# Tuning a minibinder against a bacterial GIY-YIG domain-containing protein

The surface this binder covers is an exposed β-strand edge and the neighbouring helix of a bacterial GIY-YIG domain-containing protein. The 94-residue minibinder pairs a strand with that edge and lays its second helix alongside. All structures and binding effects described here are computed, and none has been measured.

Target sequence: MYYVYIIYSQKLKSKYIGYSDNIKRRVVEHQNGKSRYTKKTDDWQLVYYEGFINKSDARIEEIFLKSGKGQERIKYLLKNYFI

Starting binder: QNLLKNSRYREPVVRKGETPEEQLRRLKEGLEKSGIPQSDLDVALAASVAANINRKYPNLSKKEKVELLRKIWRKVFGKDSPDSREEIEKYFNQ

At the start, binder residues 7, 9, 11 and 13 form backbone hydrogen bonds with target Ile53, Gly51, Tyr49 and Val47, respectively. Binder helix 2 covers a patch that includes target Ile23, Lys24, Val27 and Leu46. Each round mutates the current lead, meaning the best design so far, and is compared with it. Mutations always refer to the binder and carry forward only when the variant becomes the lead.

## Helix 2 and the entry to the strand

Round 1 tries Ser48→Ala, and the ranking stays about the same. The serine, in helix 2, hydrogen-bonds to the backbone of target Leu46, while alanine only grazes target Gln45. That hydrogen bond apparently contributes little here. The lead keeps its serine.

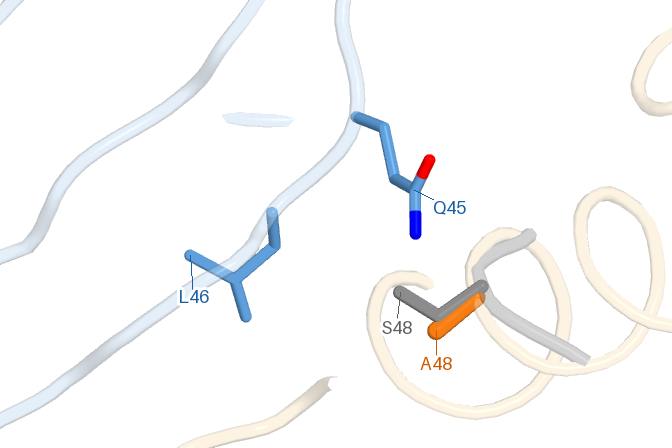
Ser48→Ala beside target Gln45 and Leu46, with the old side chain in gray, the new one in orange and target residues in blue. These views use one predicted model apiece and draw its polar contacts as dashes; the text follows the consensus of the predictions, so the two can differ.

In round 2, Ala44→Pro gives a predicted gain. Alanine at this helix 2 position rests against target Val27 and Leu46, and proline keeps both contacts while also reaching target Lys24. Nearby, binder Ser39 gains a backbone hydrogen bond to that lysine, and binder Val43 loses touch with target Val28. Proline often disrupts helices, but here its ring plausibly fills more of a nonpolar patch and adjusts how the helix sits. Pro44 joins the current lead.

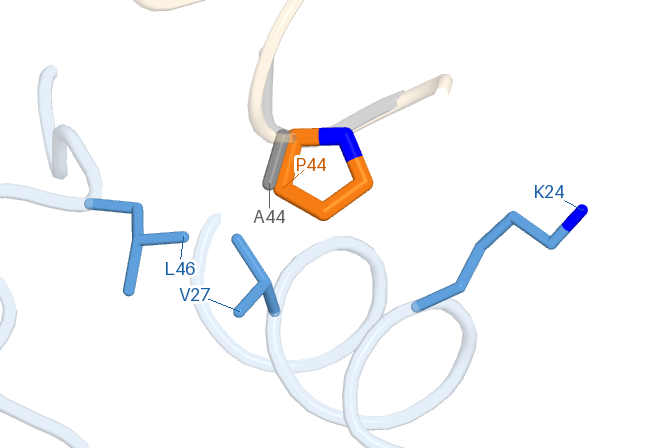
Ala44→Pro with target Lys24, Val27 and Leu46.

Round 3 makes Ser7→Gly, which is predicted to bind better. Both versions of this loop residue, just ahead of the binder strand, form the same backbone hydrogen bond with target Ile53, so the contacts don't explain the gain. Glycine may allow the required backbone shape with less strain. The current lead now carries Gly7 and Pro44.

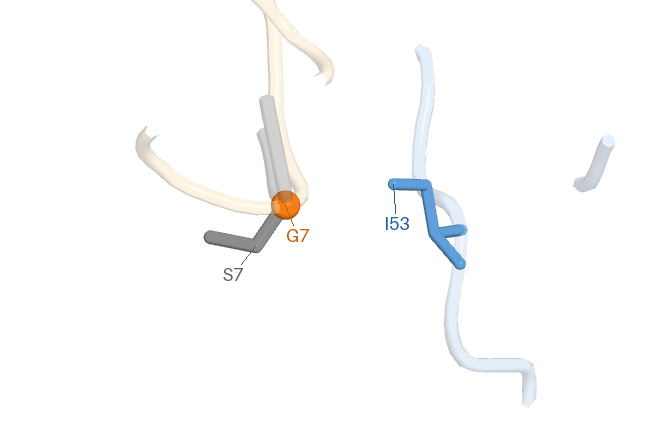
Ser7→Gly next to target Ile53.

## The strand edge and its flanking contacts

Round 4 combines Glu11→Phe + Val14→Ala, for a large predicted loss. On the binder strand, phenylalanine retains glutamate's backbone pairing and packing with target Tyr49. In the following loop, position 14 gives up target Val47 and touches target Tyr81 instead. The salt bridge from binder Arg8 to target Glu50 disappears, as does the hydrogen bond from binder Ser48 to target Leu46. This round alone cannot divide the blame between the mutations.

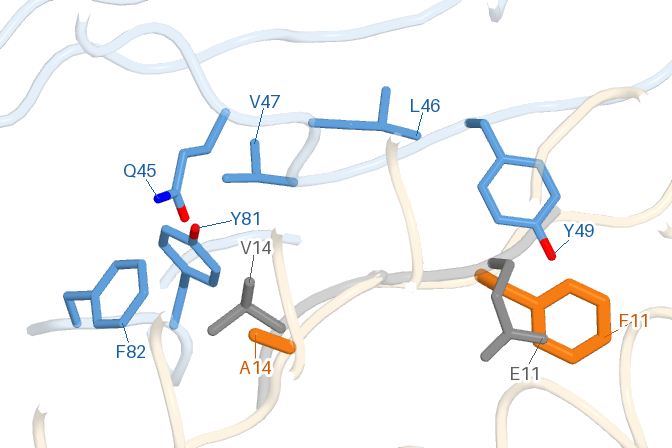
Glu11→Phe + Val14→Ala among target residues including Val47, Tyr49 and Tyr81.

With Ala47→Gln in round 5, the modelled interaction is essentially unchanged. Alanine in helix 2 hardly reaches target Gln31, whereas the longer glutamine hydrogen-bonds to it. Such a bond may do little more than replace bonds to water. The mutation is not kept.

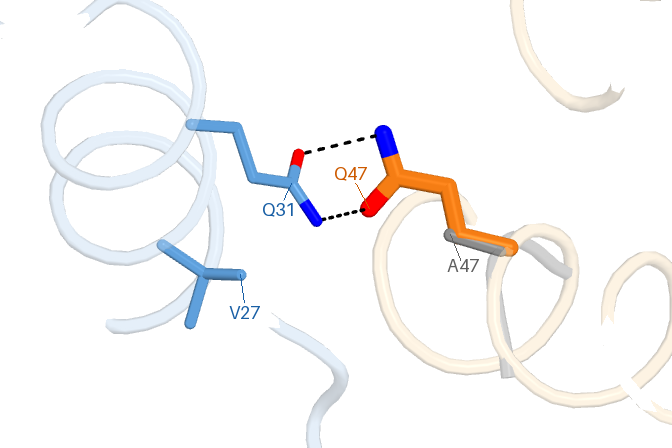
Ala47→Gln with target Val27 and Gln31.

Round 6, Gly17→Val, ranks far worse. The loop glycine only brushes target Ile83, yet with valine the binder has no reliably predicted placement. A β-branched residue may be unable to adopt the turn that glycine makes, though there is no trustworthy structure to confirm this.

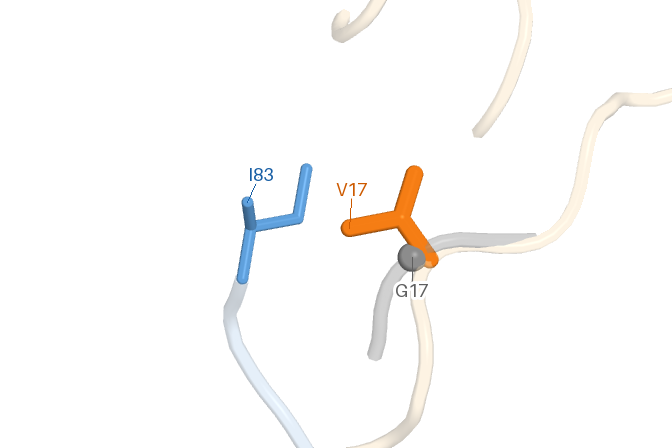
Gly17→Val near target Ile83, with the variant laid onto the earlier design's pose.

Glu11→Tyr, in round 7, underperforms badly in silico. Tyrosine preserves the backbone hydrogen bond and packing with target Tyr49, but binder Arg8 again loses its salt bridge to target Glu50. An aromatic ring here adds no new partner and may disturb the fit farther along the strand.

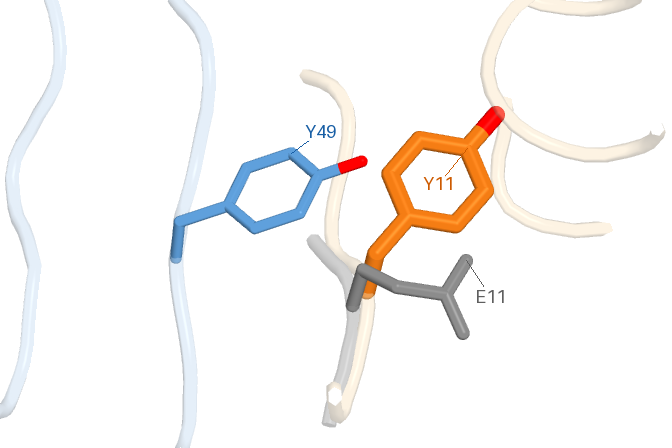
Glu11→Tyr against target Tyr49.

Round 8 introduces Gly7→Tyr, and the modelled interaction gets much weaker. The backbone hydrogen bond to target Ile53 gives way to glancing contact with target Glu50 and Gly51, and binder Ser48 loses its bond to target Leu46. With glycine ahead of serine and tyrosine far behind glycine, this loop seems to need a small, flexible residue.

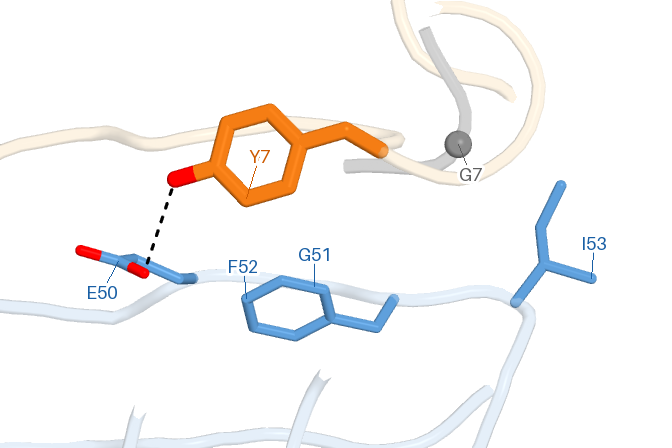
Gly7→Tyr alongside target Glu50, Gly51, Phe52 and Ile53.

## The nonpolar centre and its rim

In round 9, Val13→Leu is predicted to bind much worse. Valine sits just past the binder strand, against target Leu46, Val47, Tyr48 and Tyr49. Leucine touches the same residues and keeps the backbone bond, but contacts shift around it. Binder Val14 leaves target Val47, binder Pro44 leaves target Val27, and binder Asp40 loses its backbone bond with target Lys24. Binder Ile36 does pick up target Tyr49. The likely reading is that valine fits snugly, and a slightly longer side chain displaces both loop and helix.

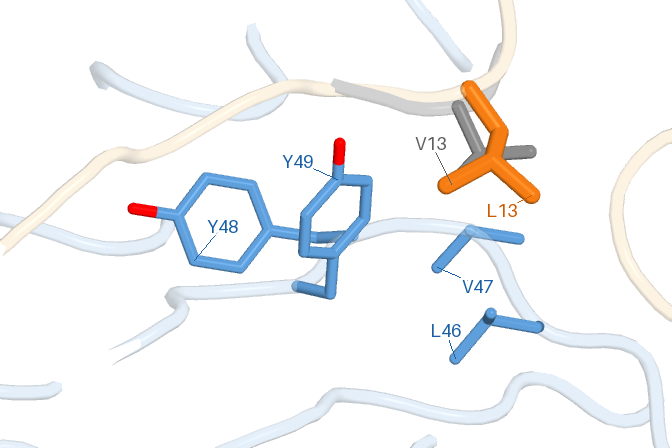
Val13→Leu with target Leu46, Val47, Tyr48 and Tyr49.

Round 10 tests Leu41→Lys and shows a large predicted loss. This helix 2 leucine nestles against target Ile23 and Tyr49, and the lysine variant yields no dependable model of the complex. Burying a charge in that nonpolar site is probably too costly.

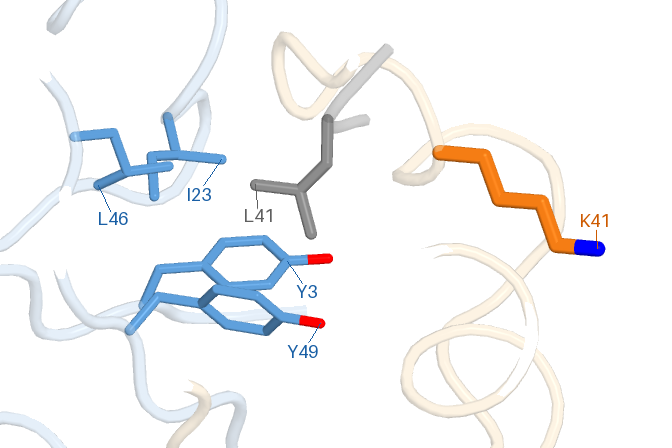
Leu41→Lys superimposed on the earlier design's pose, with target Tyr3, Ile23, Leu46 and Tyr49.

Ala47→Val ranks about level with the current lead in round 11. Valine turns a faint contact with target Gln31 into proper packing, while the backbone bond between binder Asp40 and target Lys24 is lost. The changes may offset each other, or both may be minor. The lead is unchanged.

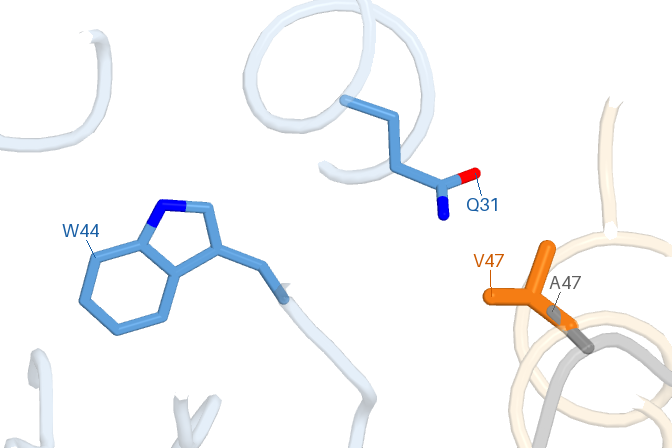
Ala47→Val near target Gln31 and Trp44.

Round 12 brings Val14→Met, with no clear predicted gain or loss. Methionine holds on to target Val47 and extends to target Phe82, and binder Leu4 gains contact with target Ile53. The site accepts a longer nonpolar chain, though the cost of ordering it may cancel the added packing. Valine stays.

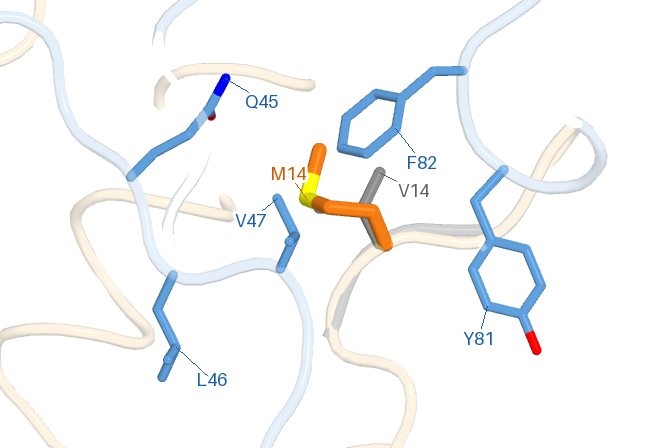
Val14→Met among target residues including Val47, Tyr81 and Phe82.

## The strand, the following loop and the adjacent helix

Round 13 pairs Glu11→Phe + Lys16→Gly, and the variant ranks far worse. Position 11 keeps its contacts with target Tyr49. In the current lead, the loop lysine makes a backbone hydrogen bond with target Asn80 and lies against target Ile83, whereas glycine merely skims target Asn80 and Tyr81. Losing that anchor could matter, but an aromatic residue at 11 is already suspect, so neither mutation can be singled out.

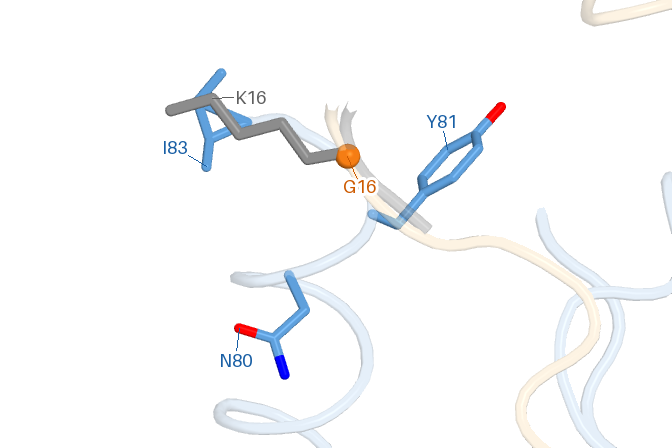
Lys16→Gly with target Asn80, Tyr81 and Ile83.

Round 14 takes Val14→Ala alone, and it is predicted to bind worse. As in round 4, the residue trades target Val47 for target Tyr81, and binder Ser48 loses its hydrogen bond. Valine and methionine both reach target Val47 and rank alike, which suggests that this is the useful contact. The loss is smaller than in round 4, implying that Phe11 adds damage of its own in that pair.

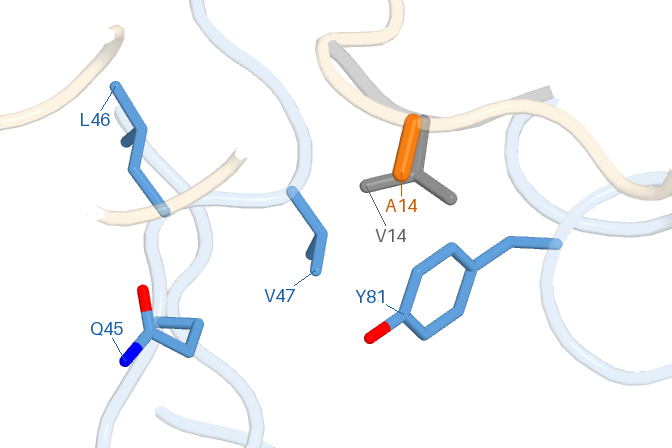
Val14→Ala beside target Gln45, Leu46, Val47 and Tyr81.

Lys16→Gly + Ser48→Phe, in round 15, underperforms by a wide margin in silico. The original lysine contacts target Asn80 and Ile83, and the serine bonds to target Leu46. The double mutant cannot be placed on the target with confidence. A loosened loop, a crowded helix or both could be responsible.

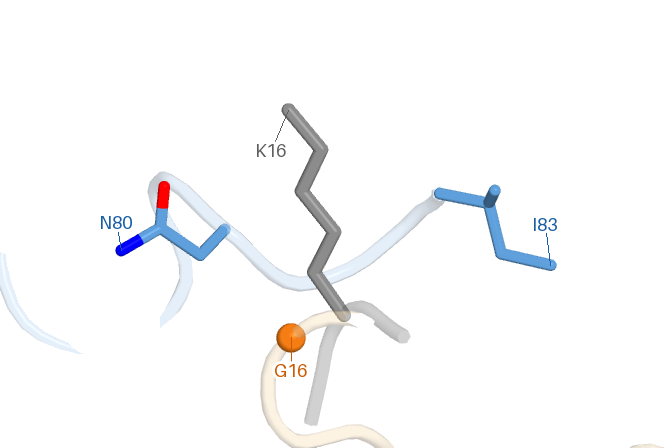
Lys16→Gly near target Asn80 and Ile83, with the variant overlaid on the earlier design's pose.

In round 16, Glu11→Met leaves predicted binding about where it was. Methionine maintains the backbone bond and packing with target Tyr49. Binder Tyr9 loses contact with that tyrosine, and binder Arg8 comes close to the like-charged target Arg73. Position 11 therefore seems not to need a negative charge, since a flexible, unbranched chain serves about equally without one. Glutamate remains in the lead.

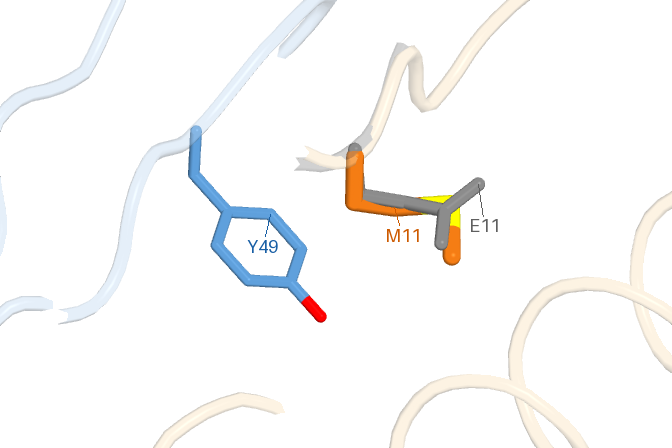
Glu11→Met against target Tyr49.

Round 17 makes Ser48→Met, and the modelled interaction becomes far weaker. Serine lies within hydrogen-bonding distance of the target Leu46 backbone, and with methionine no convincing bound arrangement emerges. Since alanine is tolerated, lack of room is a better explanation than the missing bond. Crowding would also fit the phenylalanine variant in round 15.

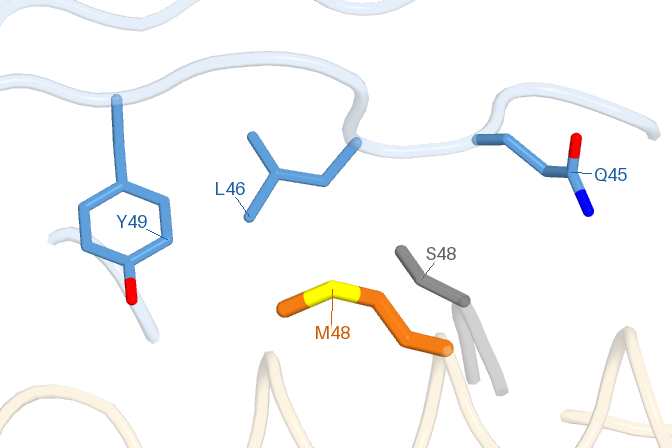
Ser48→Met with target Gln45, Leu46 and Tyr49.

Round 18 combines Ala47→Gln + Ser81→Phe, which outperforms the current lead in silico. Glutamine again replaces a marginal contact with a hydrogen bond to target Gln31, while binder Asp40 loses its backbone bond with target Lys24. Binder position 81 lies in a loop and makes no consistent target contact as either residue. Gln47 alone is neutral in round 5, so Phe81 appears to matter, either by itself or together with the glutamine. The interface contacts don't show how, although an effect on the binder's own fold is possible. Both mutations are carried forward.

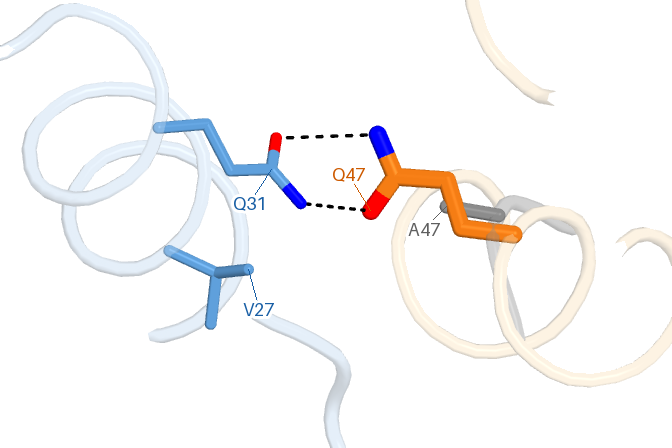
Ala47→Gln beside target Val27 and Gln31.

Val13→Arg, in round 19, produces a large predicted loss. Valine's close fit against target Leu46 through Tyr49 is replaced by a complex too uncertain to interpret. Arginine is both long and charged, so it probably suits poorly a site where even leucine seems oversized. The lead keeps valine.

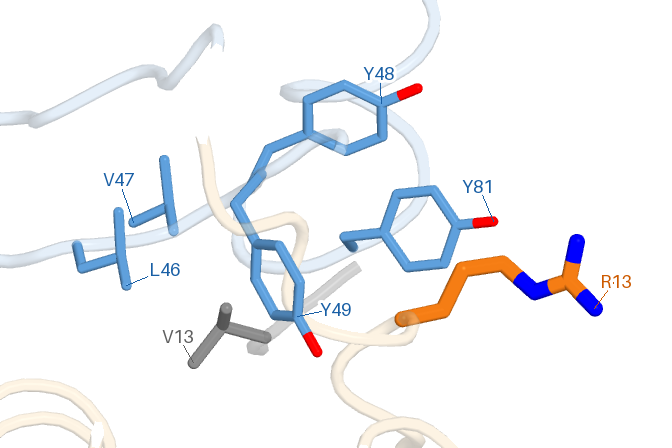
Val13→Arg laid onto the earlier design's pose, with target Leu46, Val47, Tyr48, Tyr49 and Tyr81.

## The whole interface

The best design overall comes from round 18 and carries Ser7→Gly + Ala44→Pro + Ala47→Gln + Ser81→Phe. It ranks far better than the start, and its interface is predicted with confidence.

Final binder: QNLLKNGRYREPVVRKGETPEEQLRRLKEGLEKSGIPQSDLDVPLAQSVAANINRKYPNLSKKEKVELLRKIWRKVFGKDFPDSREEIEKYFNQ

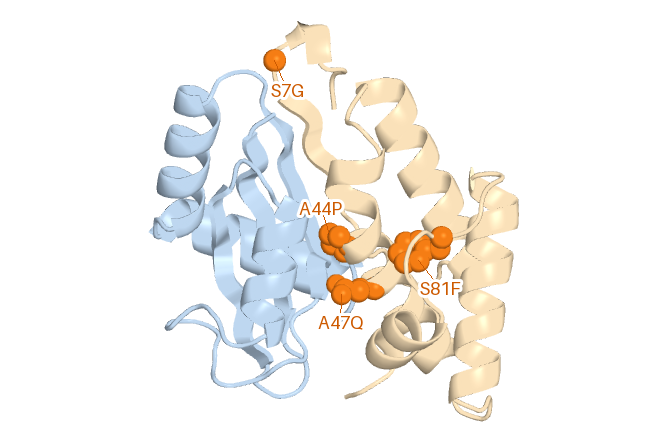
The final complex, with the target in pale blue, the binder in pale orange and side chains that differ from the start as orange spheres.

The predictions favor a binder that pairs its backbone with the target edge from Val47 to Ile53. Along that stretch of the binder, they prefer glycine at 7, a flexible, unbranched residue such as glutamate or methionine at 11, and compact valine at 13. Position 14 does best with enough nonpolar reach to touch target Val47. Binder Arg8 and Arg10 both form salt bridges with target Glu50 in the final model, though neither is varied in these rounds.

On binder helix 2, the predictions favor leucine at 41 against target Ile23 and Tyr49, proline at 44 against target Lys24, Val27 and Leu46, and a small residue at 48. Position 47 is permissive, and glutamine there comes with a predicted gain only alongside binder Phe81.

The binder changes they disfavor are aromatic rings at 7 or 11, larger side chains at 13 or 48, alanine at 14, valine in place of Gly17 and a positive charge at 41. Glycine at 16 appears only in poorly ranked pairs, so keeping lysine is the cautious choice.